Q: What surface does this minibinder cover on its target, the regulatory protein RecX from a Bacillota bacterium?

Target sequence: MPDDLVEAKGYALNLLSYRPYSVEELRQRLRKKGFTEAATGQVIALMTDYGYLNDEAYARRWIEILLQRRGYGKRRLLQELLSRGIKGSLAESLLEEIPDSAELDRARALARRKVRSLAKSSRPKTYRRLAQYLTRQGFAPDISRKVLEEVLPPRE

Starting binder: MDELRRILLDMWFYFEFDESVERKIDRALDLIDDIMDGDEDVSLDELYEALEDLGESIAEYEKRHGGEDDDR

Predicted starting complex, target first:
């Protein structure tokens, strides 16, 4: 099995030339390629020293993209960061930077667009589908309920 | 379905596309969400068509921005 530090470094530099990685993503790629834990650890330290690995910058870019393109709530953003190897403490710290008012405004925007895309059906069915949608997009129940009452007033 | 969703999201992180491609990624993600929420008005055929449309748009984008001169 290859455990040559020079080969591991070359492989890591090649990967990083195409796109950013989290530390955990790179570690898994080096392990899957067959490099030892010692070589993997040294390469991660080197790439961090070079500035090619930076989990905070990686996570901030993901947050920016996901907010811009999908407008996800904090619960969904957390799930997406964790699945990409970002530590929960870092992910939660970064997500705390998002103001509550901004998250509520995103939920409003998504709900208004979603309700227009739903077939004109009974209000209870539309309410249920919109509630499920807001949960999937990552909004907490209190935010979701407030937005539902604003967009779909309760029936009888 | 989670794996397809992850692939689609990753495309935005790793690539820059024009608005047409990006809109079609959004549509595919919306259809996946609807299917996973049990929306009976959305079919797998509709998702398949959206994915085919996305693939065609990516191919057109690559033709305009690719560096290849051959007849592939």
């Amino acid at each position: 099995m290859p455990d040559d530090l020079v080969e591991a470094k070359g492989y890591a530099l090649n990967l990083l030339s195409y796109r950013p990685y989290s530390v955990e993503e790179l570690r898994q790629r080096l392990r899957k390629k067959g490099f030892t834990e010692a070589a993997t650890g040294q390469v991660i330290a080197l790439m961090t020293d070079y500035g090619y690995l930076n989990d905070e910058a990686y996570a901030r870019r993901w947050i920016e993209i996901l907010l811009q393109r999908r407008g996800y709530g904090k619960r969904r953003l957390l799930q997406e960061l964790l699945s990409r190897g970002i530590k929960g403490s870092l992910a939660e710290s970064l997500l705390e930077e998002i103001p509550d008012s901004a998250e509520l405004d995103r939920a409003r925007a998504l709900a208004r667009r979603k309700v227009r895309s739903l077939a004109k059906s009974s209000r209870p069915k539309t309410y249920r589908r919109l509630a499920q949608y807001l949960t999937r997009q990552g909004f907490a129940p209190d935010i979701s309920r407030k937005v539902l009452e604003e967009v779909l007033p309760p029936r009888e | 379905m989670d794996e397809l969703r992850r692939i689609l999201l990753d495309m935005w992180f790793y690539f820059e596309f024009d608005e047409s491609v990006e809109r079609k990624i959004d549509r595919a993600l919306d259809l996946i969400d609807d299917i996973m929420d049990g929306d009976e008005d959305v079919s797998l055929d509709e998702l398949y068509e959206a994915l085919e449309d996305l693939g065609e748009s990516i191919a057109e984008y690559e033709k305009r921005h690719g560096g290849e001169d051959d007849d592939r």

A: A mostly helical, arginine-rich surface with a nonpolar patch around target W62, I65 and L66. Binder helix 1 covers the patch, while helix 2 and the next loop face basic residues. All structures and binding effects here are computed, not measured.

Q: What do the binder substitutions F13A and Y14N do in helix 1?

A: The modelled interface deteriorates. F13 lies against target P20, Y58, R61, W62 and I65, whereas alanine packs only against W62. N14 also lacks the tyrosine's hydrogen bond to target R19, so either loss could matter.

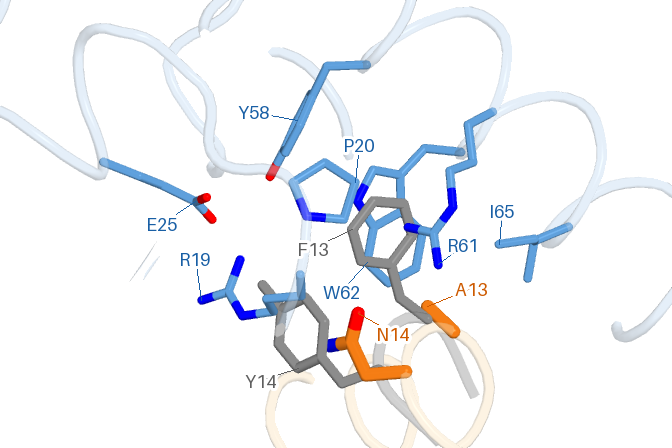
F13A and Y14N near target R19 and W62, with old side chains gray, new ones orange and target residues blue. Throughout, dashed lines are the polar contacts of just the one model drawn; a bond that most other predictions lack is treated as absent in the text.

Q: What about F13V and Y14Q, with D37N in helix 2?

A: This variant's modelled interface also deteriorates. Valine reaches only target W62 and I65, Q14 loses the hydrogen bond to target R19, and neutral N37 gives up a salt bridge to target R136.

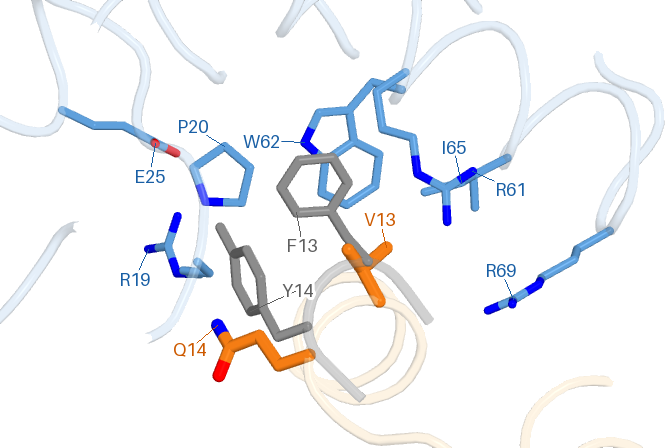
F13V and Y14Q beside target R19, W62 and I65.

Q: And R5E with Y14F, both in helix 1?

A: The modelled interface improves, and this becomes the parent sequence on which variants are built. R5 sits near target R76 and R136, and glutamate turns that likely repulsion into two salt bridges. F14 loses the hydrogen bond to target R19 but adds packing against target P20 and W62. Their separate contributions are unknown.

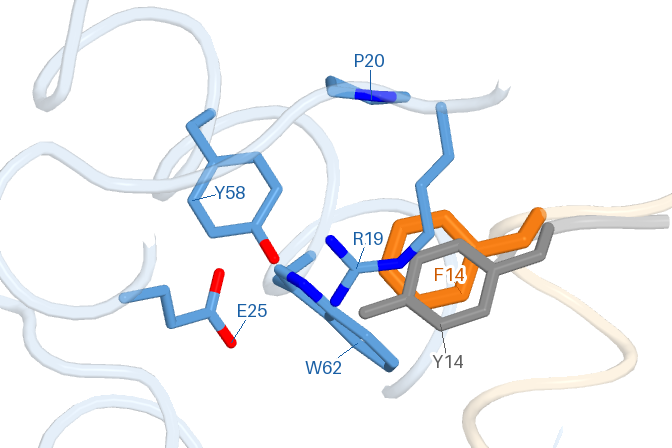
Y14F with target R19, P20 and W62.

Q: How does E5W fare with L29Q?

A: The modelled interface deteriorates sharply. No reliable binding arrangement is predicted, so the new contacts are unknown. Removing E5's charge and putting a polar group where helix 2's L29 rests against target R70 are both plausible causes.

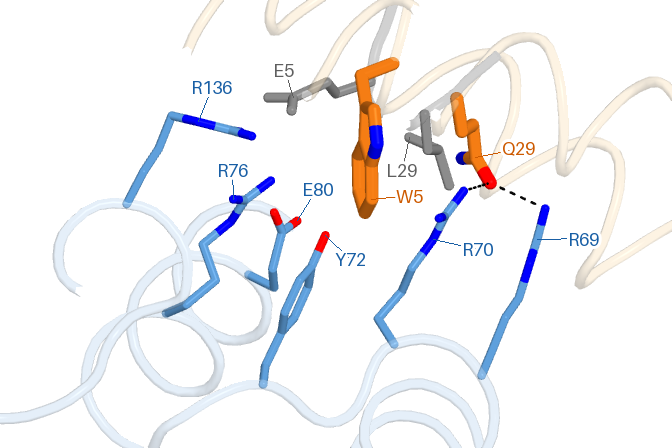
E5W and L29Q with target R70, R76 and R136.

Q: What follows from E3D and F14Q?

A: The modelled interface holds about steady, and the parent sequence stays. Position 3 has no lasting target contact either way. Q14 keeps target R19 but loses P20 and W62, perhaps offset by new contacts from binder G38 and E40.

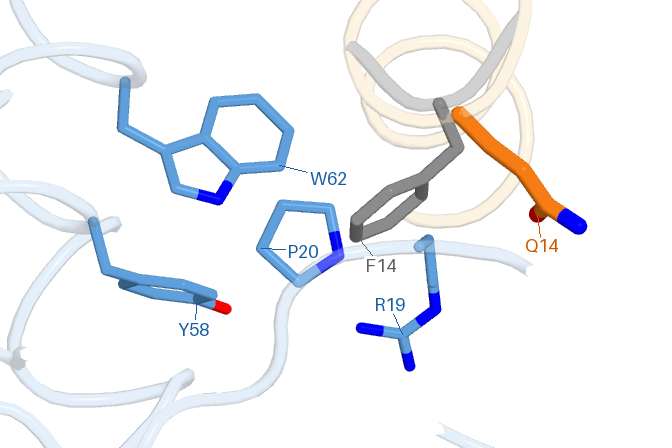
F14Q near target R19, P20 and W62.

Q: And L9T with the loop substitution D39W?

A: Here the modelled interface deteriorates. L9 nestles against target W62, L66 and Y72, while the smaller, more polar threonine reaches only W62. W39 gains contact with target L118 but forfeits a salt bridge to target R129.

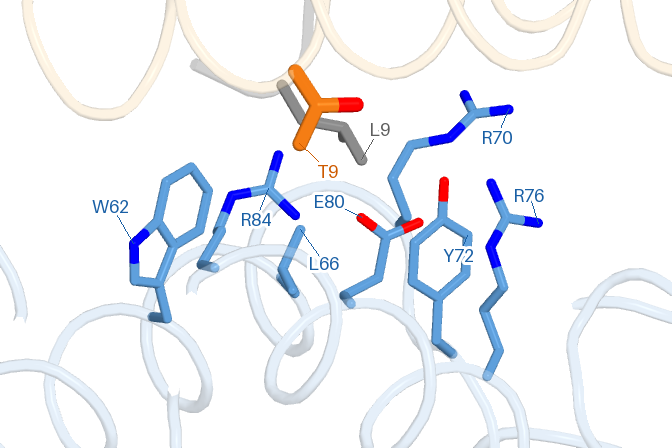
L9T beside target W62, L66 and Y72.

Q: What happens with E5D, D33E, D39H and E40P?

A: The modelled interface deteriorates greatly, and the binder cannot be placed with confidence. In the parent sequence, E5, D33 and D39 all pair with target arginines. Changing the reach of two acids and removing the third may disrupt that network, though proline could also distort the loop.

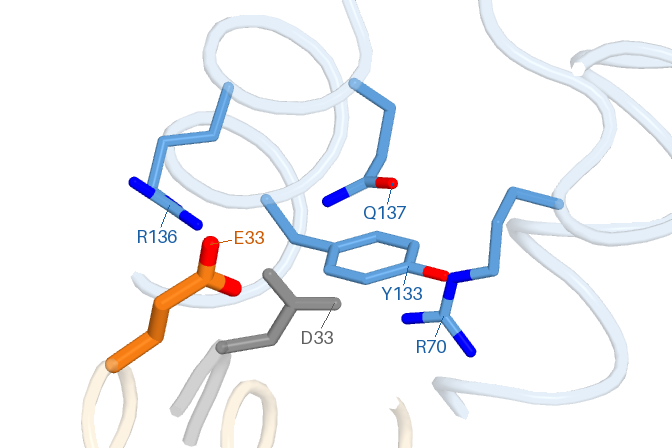
D33E, overlaid on the parent's pose, with target R70, R136 and Q137.

Q: What of F13Q, F14Y, D33I and G38A?

A: The modelled interface deteriorates severely. Q13 hydrogen-bonds to target W62 but loses most of the ring's packing, and Y14 trades target P20 and W62 for contact with Y18 and a hydrogen bond to R19. Nonpolar I33 cannot keep the salt bridges to target R70 and R136. Position 38 still only grazes the target.

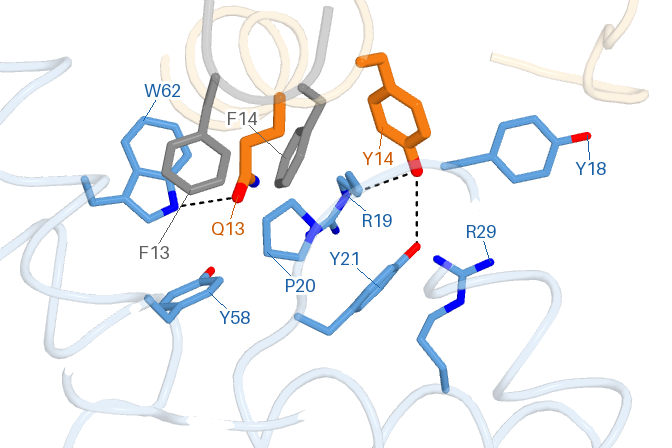
F13Q and F14Y among target Y18, R19, P20 and W62.

Q: How about E22K, D37N and D70Y?

A: The modelled interface deteriorates. In helix 2, K22 loses a salt bridge to target R69, while N37 exchanges one with target K114 for hydrogen bonds to the backbone of target R129 and Y133. Position 70, in the binder's tail, makes no stable contact.

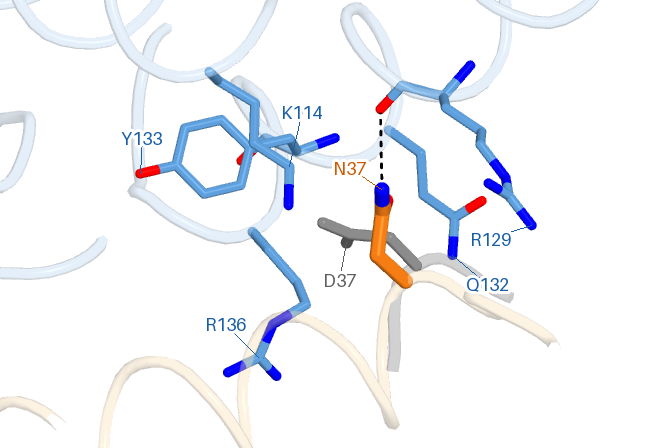
D37N with target K114, R129 and Y133.

Q: And W12L, L44M, E56K and R72Q?

A: With these the modelled interface improves, giving a new parent sequence. Only position 12 touches the target: tryptophan lies against target R69 and R70, leucine against R69 alone. Binder L9 now reaches target R70 and binder D26 pairs with target R69, so the smaller residue may make room, although the other substitutions could contribute.

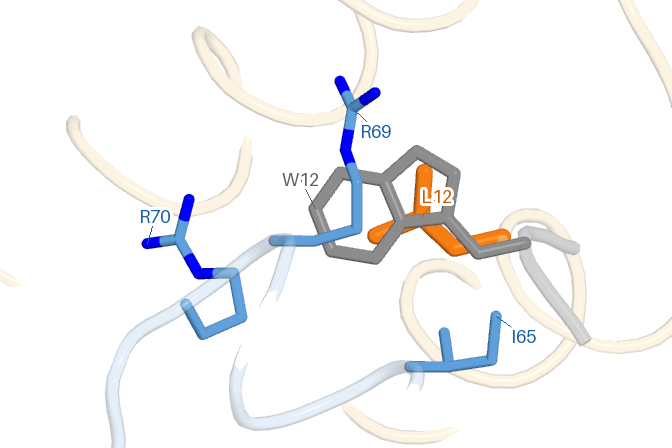
W12L beside target I65, R69 and R70.

Q: What do L9Y, D26E, M36D and D39M do?

A: The modelled interface deteriorates steeply, even though Y9 adds a hydrogen bond to target Y72. E26 loses the salt bridge to target R70, M39 loses the one to target R129, and D36 scarcely reaches target R136, where methionine packs. Those losses may outweigh the gain.

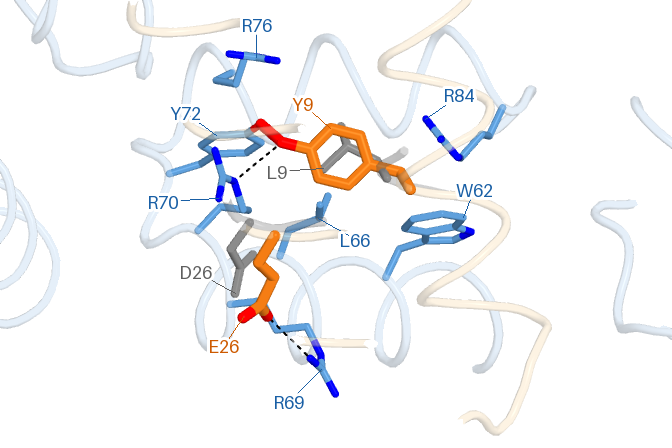
L9Y and D26E near target R69, R70 and Y72.

Q: What about just F13V and D37N?

A: The modelled interface is essentially unchanged, so the parent sequence stands. Valine loses target Y58 but keeps W62 and I65 and adds L66. N37 replaces the salt bridge to target K114 with hydrogen bonds to target R129, Q132 and Y133, possibly compensating for the missing ring.

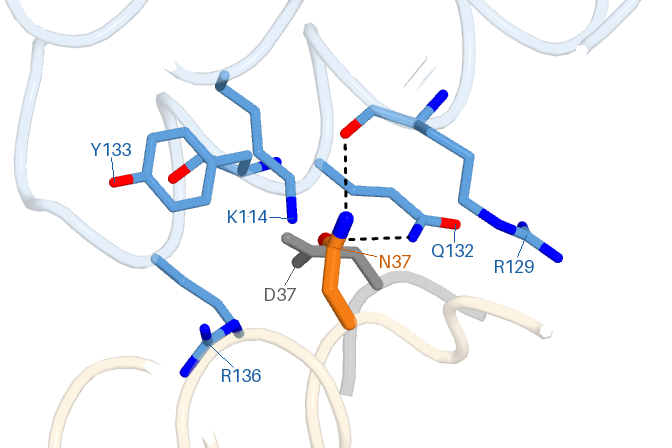
D37N beside target R129, Q132 and Y133.

Q: And E5K, F13W, I32M and D39I?

A: This time the modelled interface deteriorates. W13 keeps the phenylalanine's partners and adds target P20, but K5 puts positive charge beside target R76 and R136, and I39 drops the salt bridge to target R129. Charge is a likely explanation. Position 32 has little contact before or after.

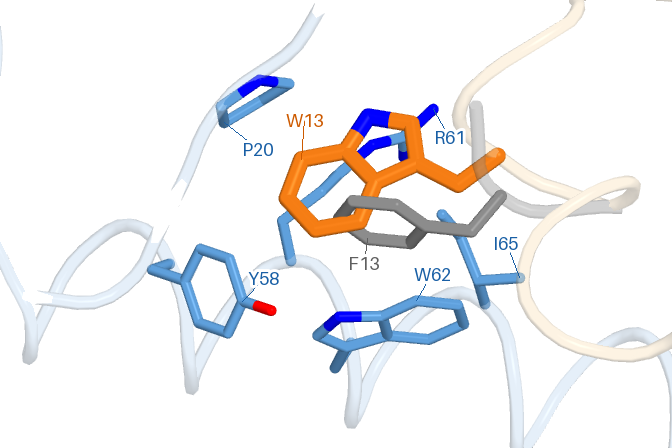
F13W against target P20, Y58 and W62.

Q: How do E5R, F13L, L29Y and M36Q fare?

A: The modelled interface deteriorates by a wide margin. R5 again faces like charges, L13 loses target Y58 and I65, and binder D33 loses its salt bridge to target R70. New hydrogen bonds from Y29 to target Y72 and R76, and from Q36 to target R136, apparently cannot compensate.

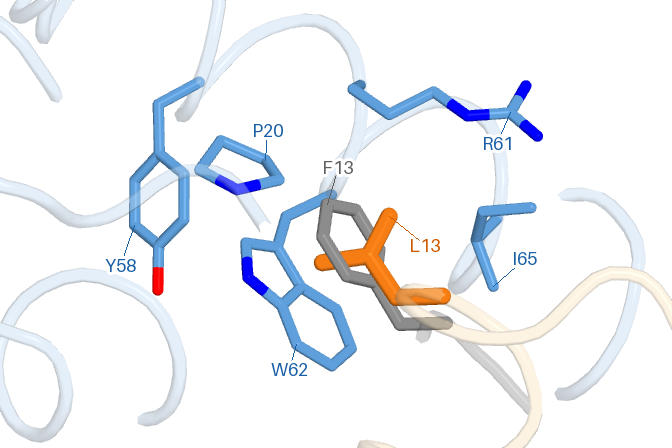
F13L with target Y58, R61, W62 and I65.

Q: What do E22K, D37N and D70Y do in the current parent sequence?

A: The modelled interface improves, and all three carry forward. K22 rests against target R69 without the salt bridge, and Y70 has no steady partner. N37 again bonds to the target backbone, and binder D39 now takes over the pairing with target K114. That handover may help explain why the same substitutions fare differently after W12L and its companions.

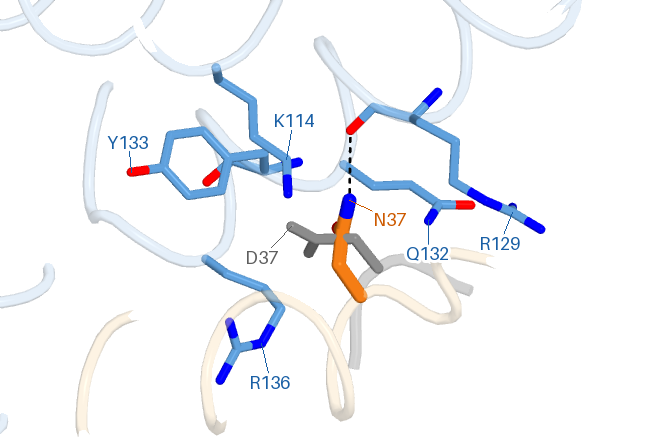
D37N among target K114, R129, Q132 and Y133.

Q: And F13M with E19L?

A: The modelled interface deteriorates. Methionine keeps target R61, W62 and I65 but misses Y58, and L19 in helix 2 cannot form glutamate's salt bridge to target R69.

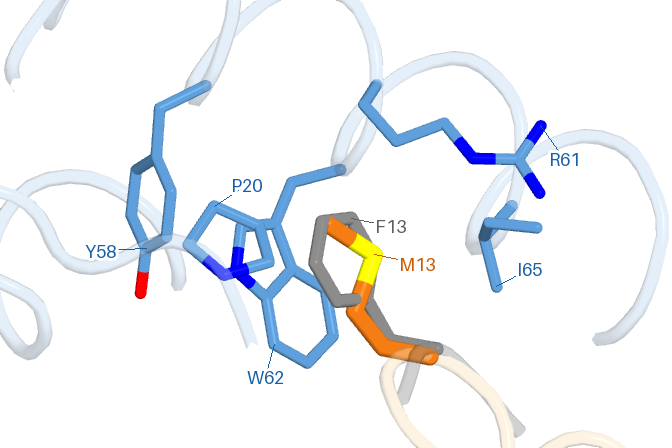
F13M near target Y58, W62 and I65.

Q: What about F14Y, E19P, D34A and N37D?

A: Again the modelled interface deteriorates. Y14 only brushes target Y18 and R19, suggesting that its hydroxyl fits poorly where F14 packs. P19 and A34 lose salt bridges to target R69 and K114, respectively, while D37 trades its hydrogen bonds for salt bridges to target K114 and R136.

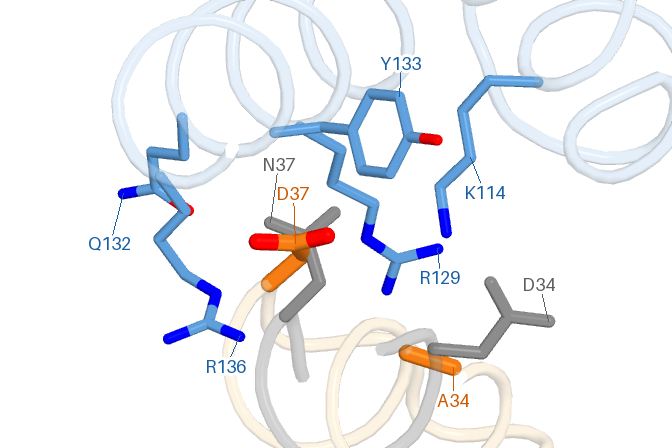
N37D and D34A with target K114, Y133 and R136.

Q: Which design is best overall?

A: The one carrying R5E, W12L, Y14F, E22K, D37N, L44M, E56K, D70Y and R72Q. Its modelled interface improves greatly on the start and is predicted with confidence.

Its sequence: MDELERILLDMLFFFEFDESVKRKIDRALDLIDDIMNGDEDVSMDELYEALEDLGKSIAEYEKRHGGEDYDQ

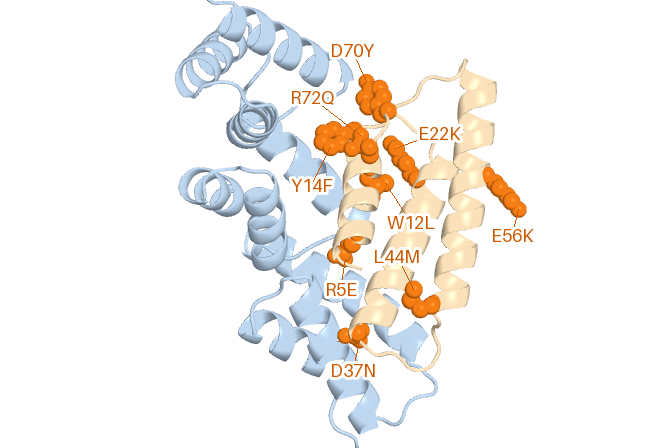
The whole final complex, with the target pale blue, the binder pale orange and side chains that differ from the start as orange spheres.

Q: What does this target want from a binder?

A: The predictions favor nonpolar packing from helix 1, flanked by acids. Binder L9 and L12 lie against target R70 and R69, while F13 and F14 cover the patch around target Y58 and W62. The rings are not indispensable, since variants containing V13 or Q14 can hold level.

They also favor acids at binder positions 5, 19, 26, 33, 34 and 39, facing target R69, R70, R76, K114 and R136. L29 and M36 supply packing against target arginines, and N37 suits the target backbone near Y133, depending on the surrounding sequence. Binder R6, D10 and D30 form salt bridges too, but no variant tests them.

The predictions argue against positive charge at position 5, stripping acids from the contact face, and shrinking both rings together. Because every variant combines substitutions, these preferences for individual positions remain inferences.